# A three-helix minibinder against a LuxR-type protein from Alkalicoccus

The starting design was a 63-residue minibinder that laid two of its three helices against an HTH LuxR-type domain-containing protein from Alkalicoccus. Every structure and outcome described here was computed, and none was measured.

Target: MRVLIGVNHALMRYGLIQLIKDVHEVEYIVTAESKEEVLKALRKYPFDYLFIHEAIPGALNFSSIVQEGEPELHIVFIAESSVNEMKQRVSVVQESMDIDSWMRALTRIMKGERIRRSAVQEELEMAGGLSSRETEVFQLKLEGYSVRDSARFLGIKSKTVENHRRNISKKLHLKSNKDWIKKGRELGYL

Starting binder: SSEAERRALRFLKRYAKILQFEGAPREEIERLVRRWLEFFAFKHRFSEEVVERIFQEVMEFIQ

Predicted starting complex, target first:
Amino acid sequence: MRVLIGVNHALMRYGLIQLIKDVHEVEYIVTAESKEEVLKALRKYPFDYLFIHEAIPGALNFSSIVQEGEPELHIVFIAESSVNEMKQRVSVVQESMDIDSWMRALTRIMKGERIRRSAVQEELEMAGGLSSRETEVFQLKLEGYSVRDSARFLGIKSKTVENHRRNISKKLHLKSNKDWIKKGRELGYL
Amino acid sequence: SSEAERRALRFLKRYAKILQFEGAPREEIERLVRRWLEFFAFKHRFSEEVVERIFQEVMEFIQ
């Protein structure tokens, strides 16, 4: 796998390189710190993947870089903020994702999957970033289930449900039962 | 009621998509969605027709 990394931020660039090496065997990695350097590298070497950060410096527009790459080049756009859907061959990832999310995204990308924003992704973001298990525990609590009854329904230990409730309240900044009900309405669980 | 159907559909679409992002195989997503759909069907007295419609819509949504 041949990778070009157009990321100006040194710590992010280093971290991204380490994560990529953890996911897949790499033939070579070339780095670039500007759009102009990205373009020069694309002209000089073949690549399978281009990771390019939204804030990379340079006067060139993104479309010039996309057109210079071979049709099979998989471009991964690293966004700082919300991004509208891009061209078909471009995956979009958020800079602020945690390491586990980065590893999952990189694994899917390196298998040839494309990661696009959609109405579904927007819905997940509005759900407050809960895991599947946290989503279940949240729903059961809003349905009036106790920790014990929730644990029985899910086939897990009561302590595990307690931990999930604590994590949910931290993620959603919930301090009281009234806060849980209000948030449940906001997220469409009620 | 149709409000209960809309809430169940919204929850199940969100839940199924989260499972998909977490890497759950489609067969497991189907099983978990049906389990929760049984929960909602019992609570809200959904007909078999409503249950199957919601299931198909959720599974189509996550392809």
């Amino acid at each position: 796998m041949r990778v070009l990394i157009g990321v100006n931020h040194a710590l992010m660039r280093y971290g991204l390189i380490q994560l990529i090496k953890d996911v897949h065997e790499v033939e070579y990695i070339v780095t670039a710190e500007s759009k102009e350097e990205v373009l020069k590298a694309l002209r000089k070497y073949p690549f399978d993947y281009l990771f390019i950060h939204e804030a990379i410096p340079g006067a060139l527009n993104f479309s010039s870089i996309v057109q210079e790459g071979e049709p099979e080049l998989h471009i991964v756009f690293i966004a700082e903020s919300s991004v509208n859907e891009m061209k078909q061959r471009v995956s979009v990832v958020q800079e602020s994702m945690d390491i586990d999310s980065w590893m999952r995204a990189l694994t899917r990308i390196m298998k040839g999957e494309r990661i696009r924003r959609s109405a579904v992704q927007e819905e997940l973001e509005m759900a407050g970033g809960l895991s599947s298990r946290e989503t279940e525990v949240f729903q059961l609590k809003l349905e009036g289930y106790s920790v014990r009854d929730s644990a029985r329904f899910l086939g897990i230990k009561s302590k595990t449900v307690e931990n999930h409730r604590r994590n949910i309240s931290k993620k959603l900044h919930l301090k009281s039962n009234k806060d849980w009900i209000k948030k449940g309405r906001e997220l469409g669980y009620l | 009621s149709s409000e209960a159907e809309r809430r169940a559909l919204r929850f199940l679409k969100r839940y199924a998509k989260i499972l998909q992002f977490e890497g759950a195989p489609r067969e497991e997503i189907e099983r978990l969605v049906r389990r929760w759909l049984e929960f909602f069907a019992f609570k809200h007295r959904f007909s078999e027709e409503v249950v199957e419609r919601i299931f198909q819509e959720v599974m189509e949504f996550i392809q």

On the binder's first helix, F11 lay against target T135 and Q139, Y15 hydrogen-bonded to target E136, and E22 to target S132. On the second, W36 and F39 covered a patch around target L140 and F153, while K43 formed a salt bridge with target E143. From the third, F61 touched target V120.

Each round altered the template, meaning the best design up to that point, and was compared with it. Throughout, residues numbered above 100 belong to the target and the rest to the binder.

## 1. R10D + I18Y

This pair was computed to be strongly unfavorable. In the first helix, R10 had rested on target G188, and I18 had fitted among L124, S131, S132 and T135. The variant had no reliable placement on the target. Charge reversal or crowding by the tyrosine ring could have been responsible, but the two were not separated.

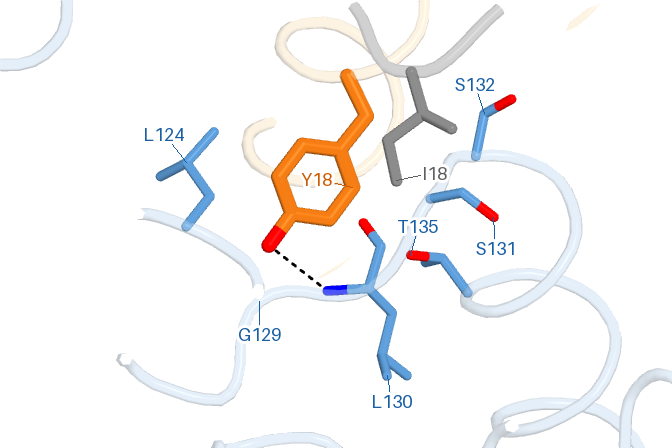
I18Y near target L124, S131, S132 and T135, with the old side chain gray, the new one orange and target residues blue. Here and below, any dashes link polar atoms that lie close in one sampled model; the description keeps to bonds found in a majority of the models.

## 2. K43R

K43R was computed to be favorable and entered the template. Arginine kept lysine's salt bridge to target E143, while also lying against that residue and hydrogen-bonding to its backbone. Its broad guanidinium group probably reached side chain and backbone together more easily. Binder F39 also gained contact with L140, and F21 with V120.

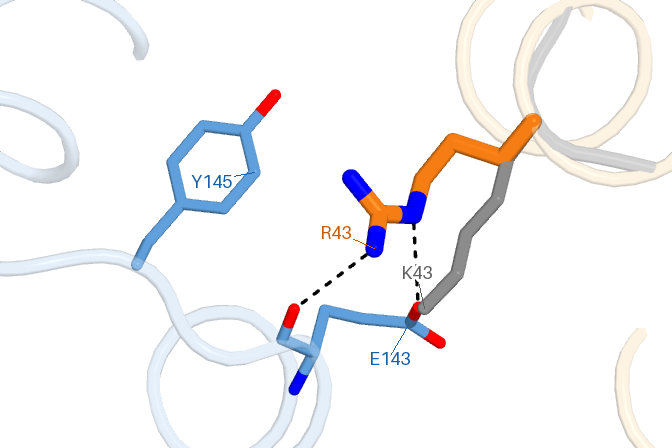
K43R beside target E143 and Y145, with the old binder superimposed on the new pose.

## 3. F11Y

The change to tyrosine was computed to be unfavorable, and F11 stayed. Both rings lay against target T135, Q139 and Y189, so the contacts did not explain the difference. The hydroxyl may have been partly buried without a compensating hydrogen bond.

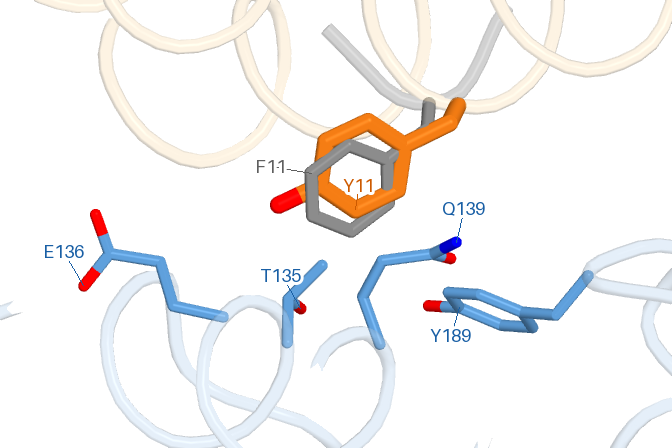
F11Y among target T135, E136, Q139 and Y189.

## 4. E22A

E22A was computed to be highly unfavorable. Glutamate had hydrogen-bonded to both the side chain and the backbone of target S132, whereas alanine made no lasting contact. Binder I18 also lost touch with L124. The carboxylate appeared to anchor this end of the first helix, a job a methyl group could not do.

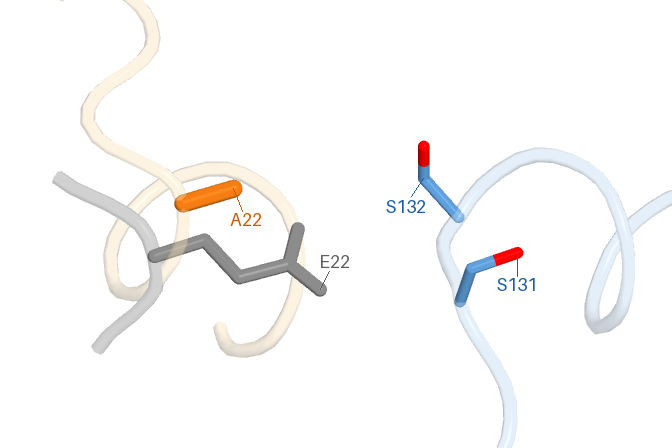
E22A beside target S131 and S132.

## 5. R7A + F21L

Together, these first-helix changes were computed to be favorable, and both were carried forward. Alanine still touched target Y189 and L190, as arginine had. Leucine gave up phenylalanine's contact with V120, and binder I18 lost its contact with L124. Neither large side chain seemed necessary, but the contacts offered no reason for the gain, and neither change could be credited alone.

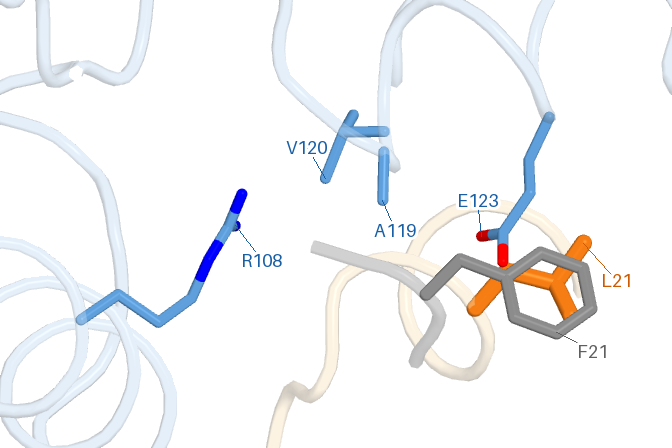
F21L near target A119, V120 and E123.

## 6. E22D + P25A

This combination was computed to be unfavorable and was dropped. Aspartate only grazed target S132, without glutamate's hydrogen bonds, while loop position 25 had no stable target contact as either residue. New contacts, including a salt bridge from binder R14 to E123, did not compensate. Aspartate was probably one methylene too short, although an effect of removing the proline could not be excluded.

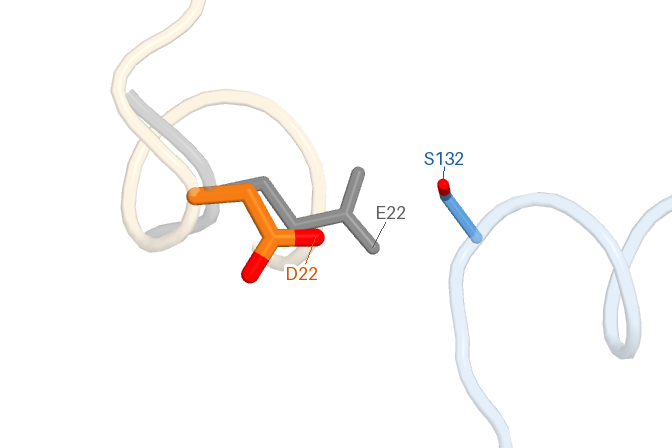
E22D beside target S132, with the old binder superimposed on the new pose.

## 7. R43K

Returning to lysine was computed to be unfavorable, so arginine remained. The salt bridge to target E143 survived, but the backbone hydrogen bond disappeared, as did the contact between binder F39 and L140. Binder R35 also traded its hydrogen bond to the F153 backbone for a salt bridge with E136, close to the like-charged R133. As in round 2, positive charge alone seemed to explain only part of arginine's value.

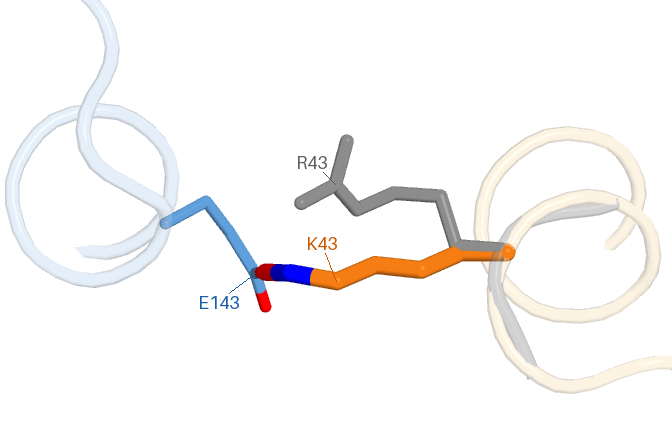
R43K beside target E143, with the old binder superimposed on the new pose.

## 8. F11L + R43N

These changes were computed to be very unfavorable, leaving the binder's position uncertain. Leucine removed the aromatic face that had met target T135, Q139 and Y189. Asparagine, short and neutral, could not reproduce the salt bridge to E143. With both contacting helices altered at once, the loss could not be assigned to either.

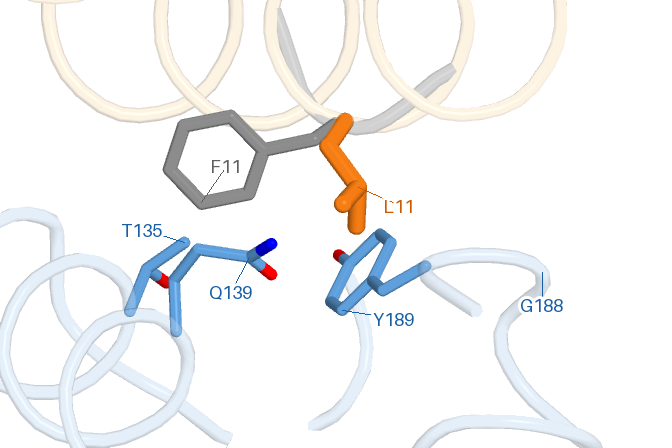
F11L near target T135, Q139 and Y189, with the variant superimposed on the template's pose.

## 9. E22F

Phenylalanine at position 22 was computed to be strongly unfavorable. No dependable pose emerged once the hydrogen bonds to target S132 were removed. Taken with alanine and aspartate, this suggested that the site called for both glutamate's reach and its hydrogen-bond acceptors.

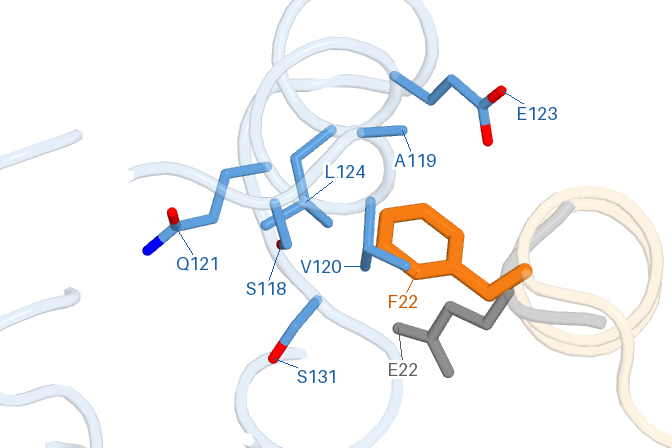
E22F near target Q121, L124 and S131, with the variant superimposed on the template's pose.

## 10. R35L

R35L was computed to be unfavorable by a wide margin. From the second helix, arginine had donated a hydrogen bond to the backbone of target F153, and the leucine variant could not be placed with confidence. Although F153 and L154 are hydrophobic, this position apparently benefited from a long donor that could reach the main chain.

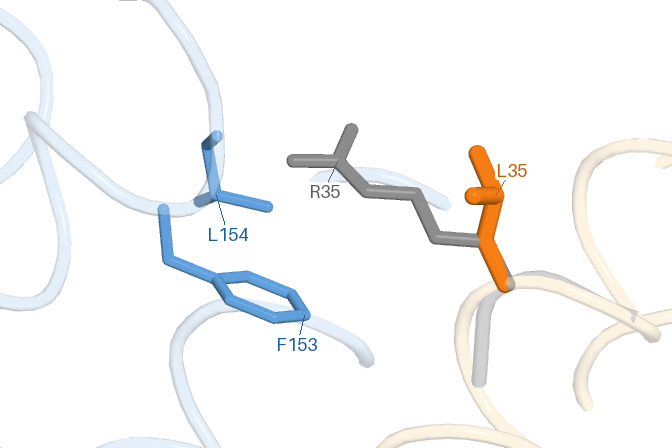
R35L near target F153 and L154, with the variant superimposed on the template's pose.

## 11. F39Y

The addition of a hydroxyl to F39 was computed to be highly unfavorable. Phenylalanine had nestled among target L140, E143, Y145 and F153, but tyrosine yielded no convincing pose. This largely nonpolar patch may have had neither room nor a partner for the extra group.

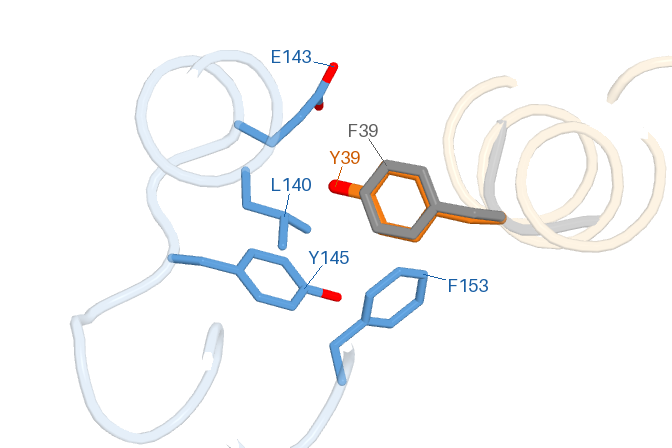
F39Y among target L140, E143, Y145 and F153, with the variant superimposed on the template's pose.

## 12. R35I + F39S

This pair was computed to be very unfavorable, again without a trustworthy pose. Isoleucine could not supply arginine's hydrogen bond to target F153, and serine was too small to cover the patch beneath F39. Either loss might have sufficed.

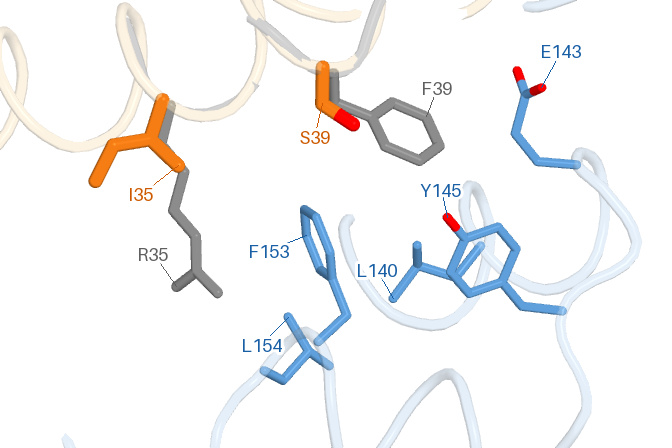
R35I + F39S near target L140, Y145, F153 and L154, with the variant superimposed on the template's pose.

## 13. L21M

L21M was computed to be strongly unfavorable. Yet methionine reached target L124, where leucine had made no persistent contact, and binder K17 gained contact with V120. The contacts left the result unexplained, and showed that touching more of the target did not guarantee a better prediction.

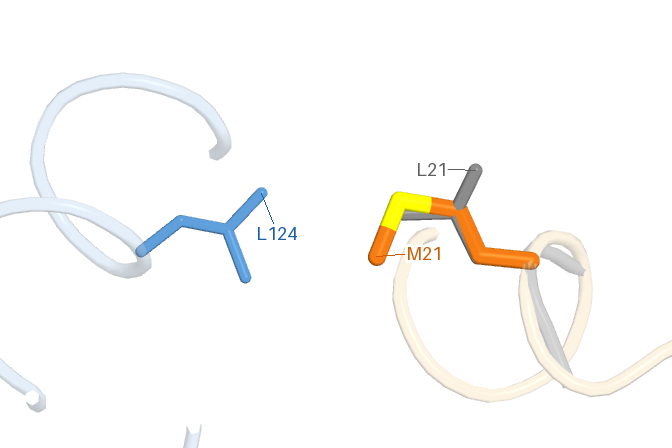
L21M beside target L124, with the old binder superimposed on the new pose.

## 14. F39M + R43K

The two changes were computed to be highly unfavorable. Methionine kept contact with target Y145 and F153 but lost L140 and E143. Lysine retained the salt bridge and, this time, the backbone hydrogen bond to E143, though it no longer packed against that residue. Binder W36 lost its hydrogen bond to E136. Since R43K alone had cost less, methionine probably added to the penalty by filling the patch less well than a flat ring.

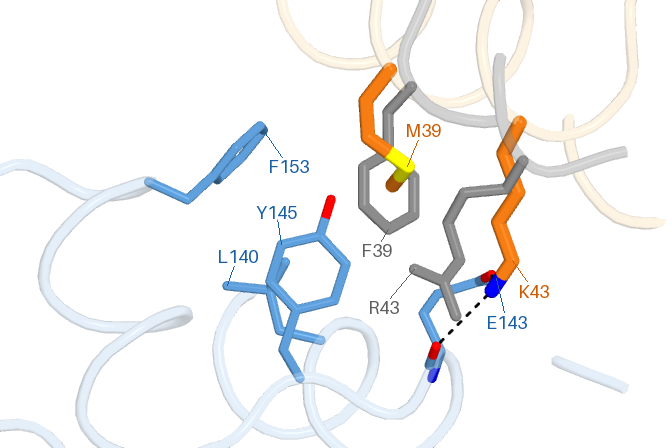
F39M + R43K beside target L140, E143, Y145 and F153.

## 15. F61Y

F61Y was computed to be favorable and joined the template. By this stage, F61 on the third helix had no consistent target contact, whereas tyrosine lay against V120. Binder K17, I18 and R35 also gained packing against V120, L124 and F153, respectively. At the rim of the interface, the hydroxyl could plausibly stay solvated while the ring helped seat the binder.

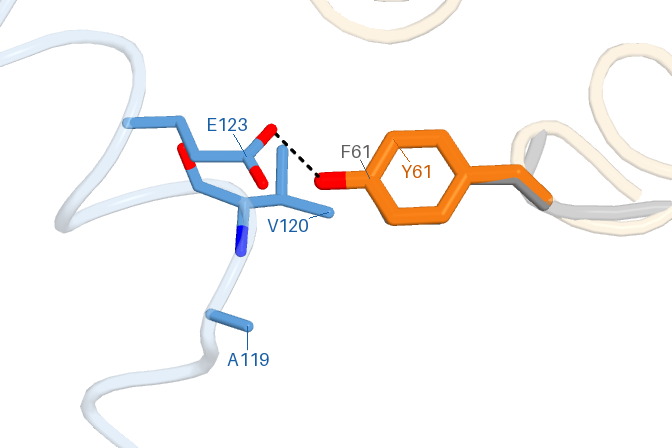
F61Y near target A119, V120 and E123, with the old binder superimposed on the new pose.

## 16. E3R

E3R was computed to be roughly neutral and was not adopted. Glutamate, near the binder's N-terminus, had no regular target contact, and arginine merely brushed L190. Binder I18 lost contact with L124. Position 3 seemed too peripheral for this charge reversal to matter.

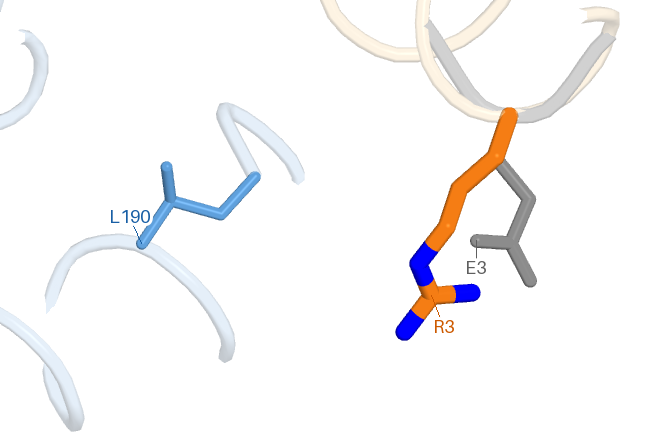
E3R near target L190, with the old binder superimposed on the new pose.

## The final design

The best design was the template from round 15, carrying R7A + F21L + K43R + F61Y. It was computed to be far more favorable than the start, and its interface was predicted with confidence.

Final binder: SSEAERAALRFLKRYAKILQLEGAPREEIERLVRRWLEFFAFRHRFSEEVVERIFQEVMEYIQ

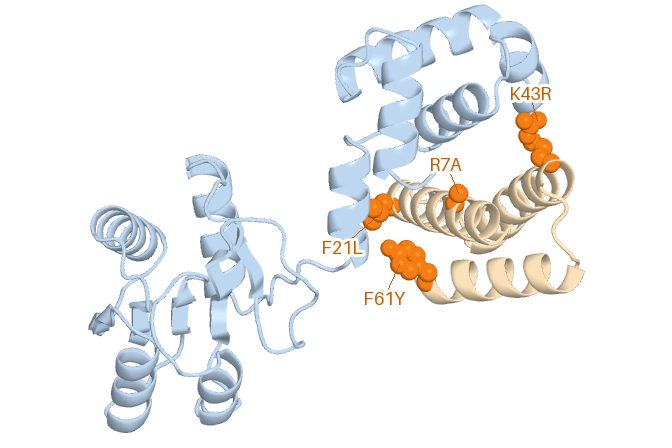
The final complex, with the target pale blue, the binder pale orange and side chains that differ from the start as orange spheres.

## What the predictions favored

The predictions favored phenylalanine at binder position 39, against target L140, Y145 and F153, and at position 11, against T135, Q139 and Y189. Beside these, Y15 and W36 hydrogen-bonded to E136, though neither was varied. Around that core, long polar side chains able to reach the target's backbone were preferred: glutamate at 22 for S132, arginine at 35 for F153, and arginine at 43 for E143. At the rim, tyrosine suited position 61, and alanine at 7 with leucine at 21 did well as a pair.

The predictions argued against adding a hydroxyl to F11 or F39, shortening the polar anchors or making them hydrophobic, and placing methionine at 21.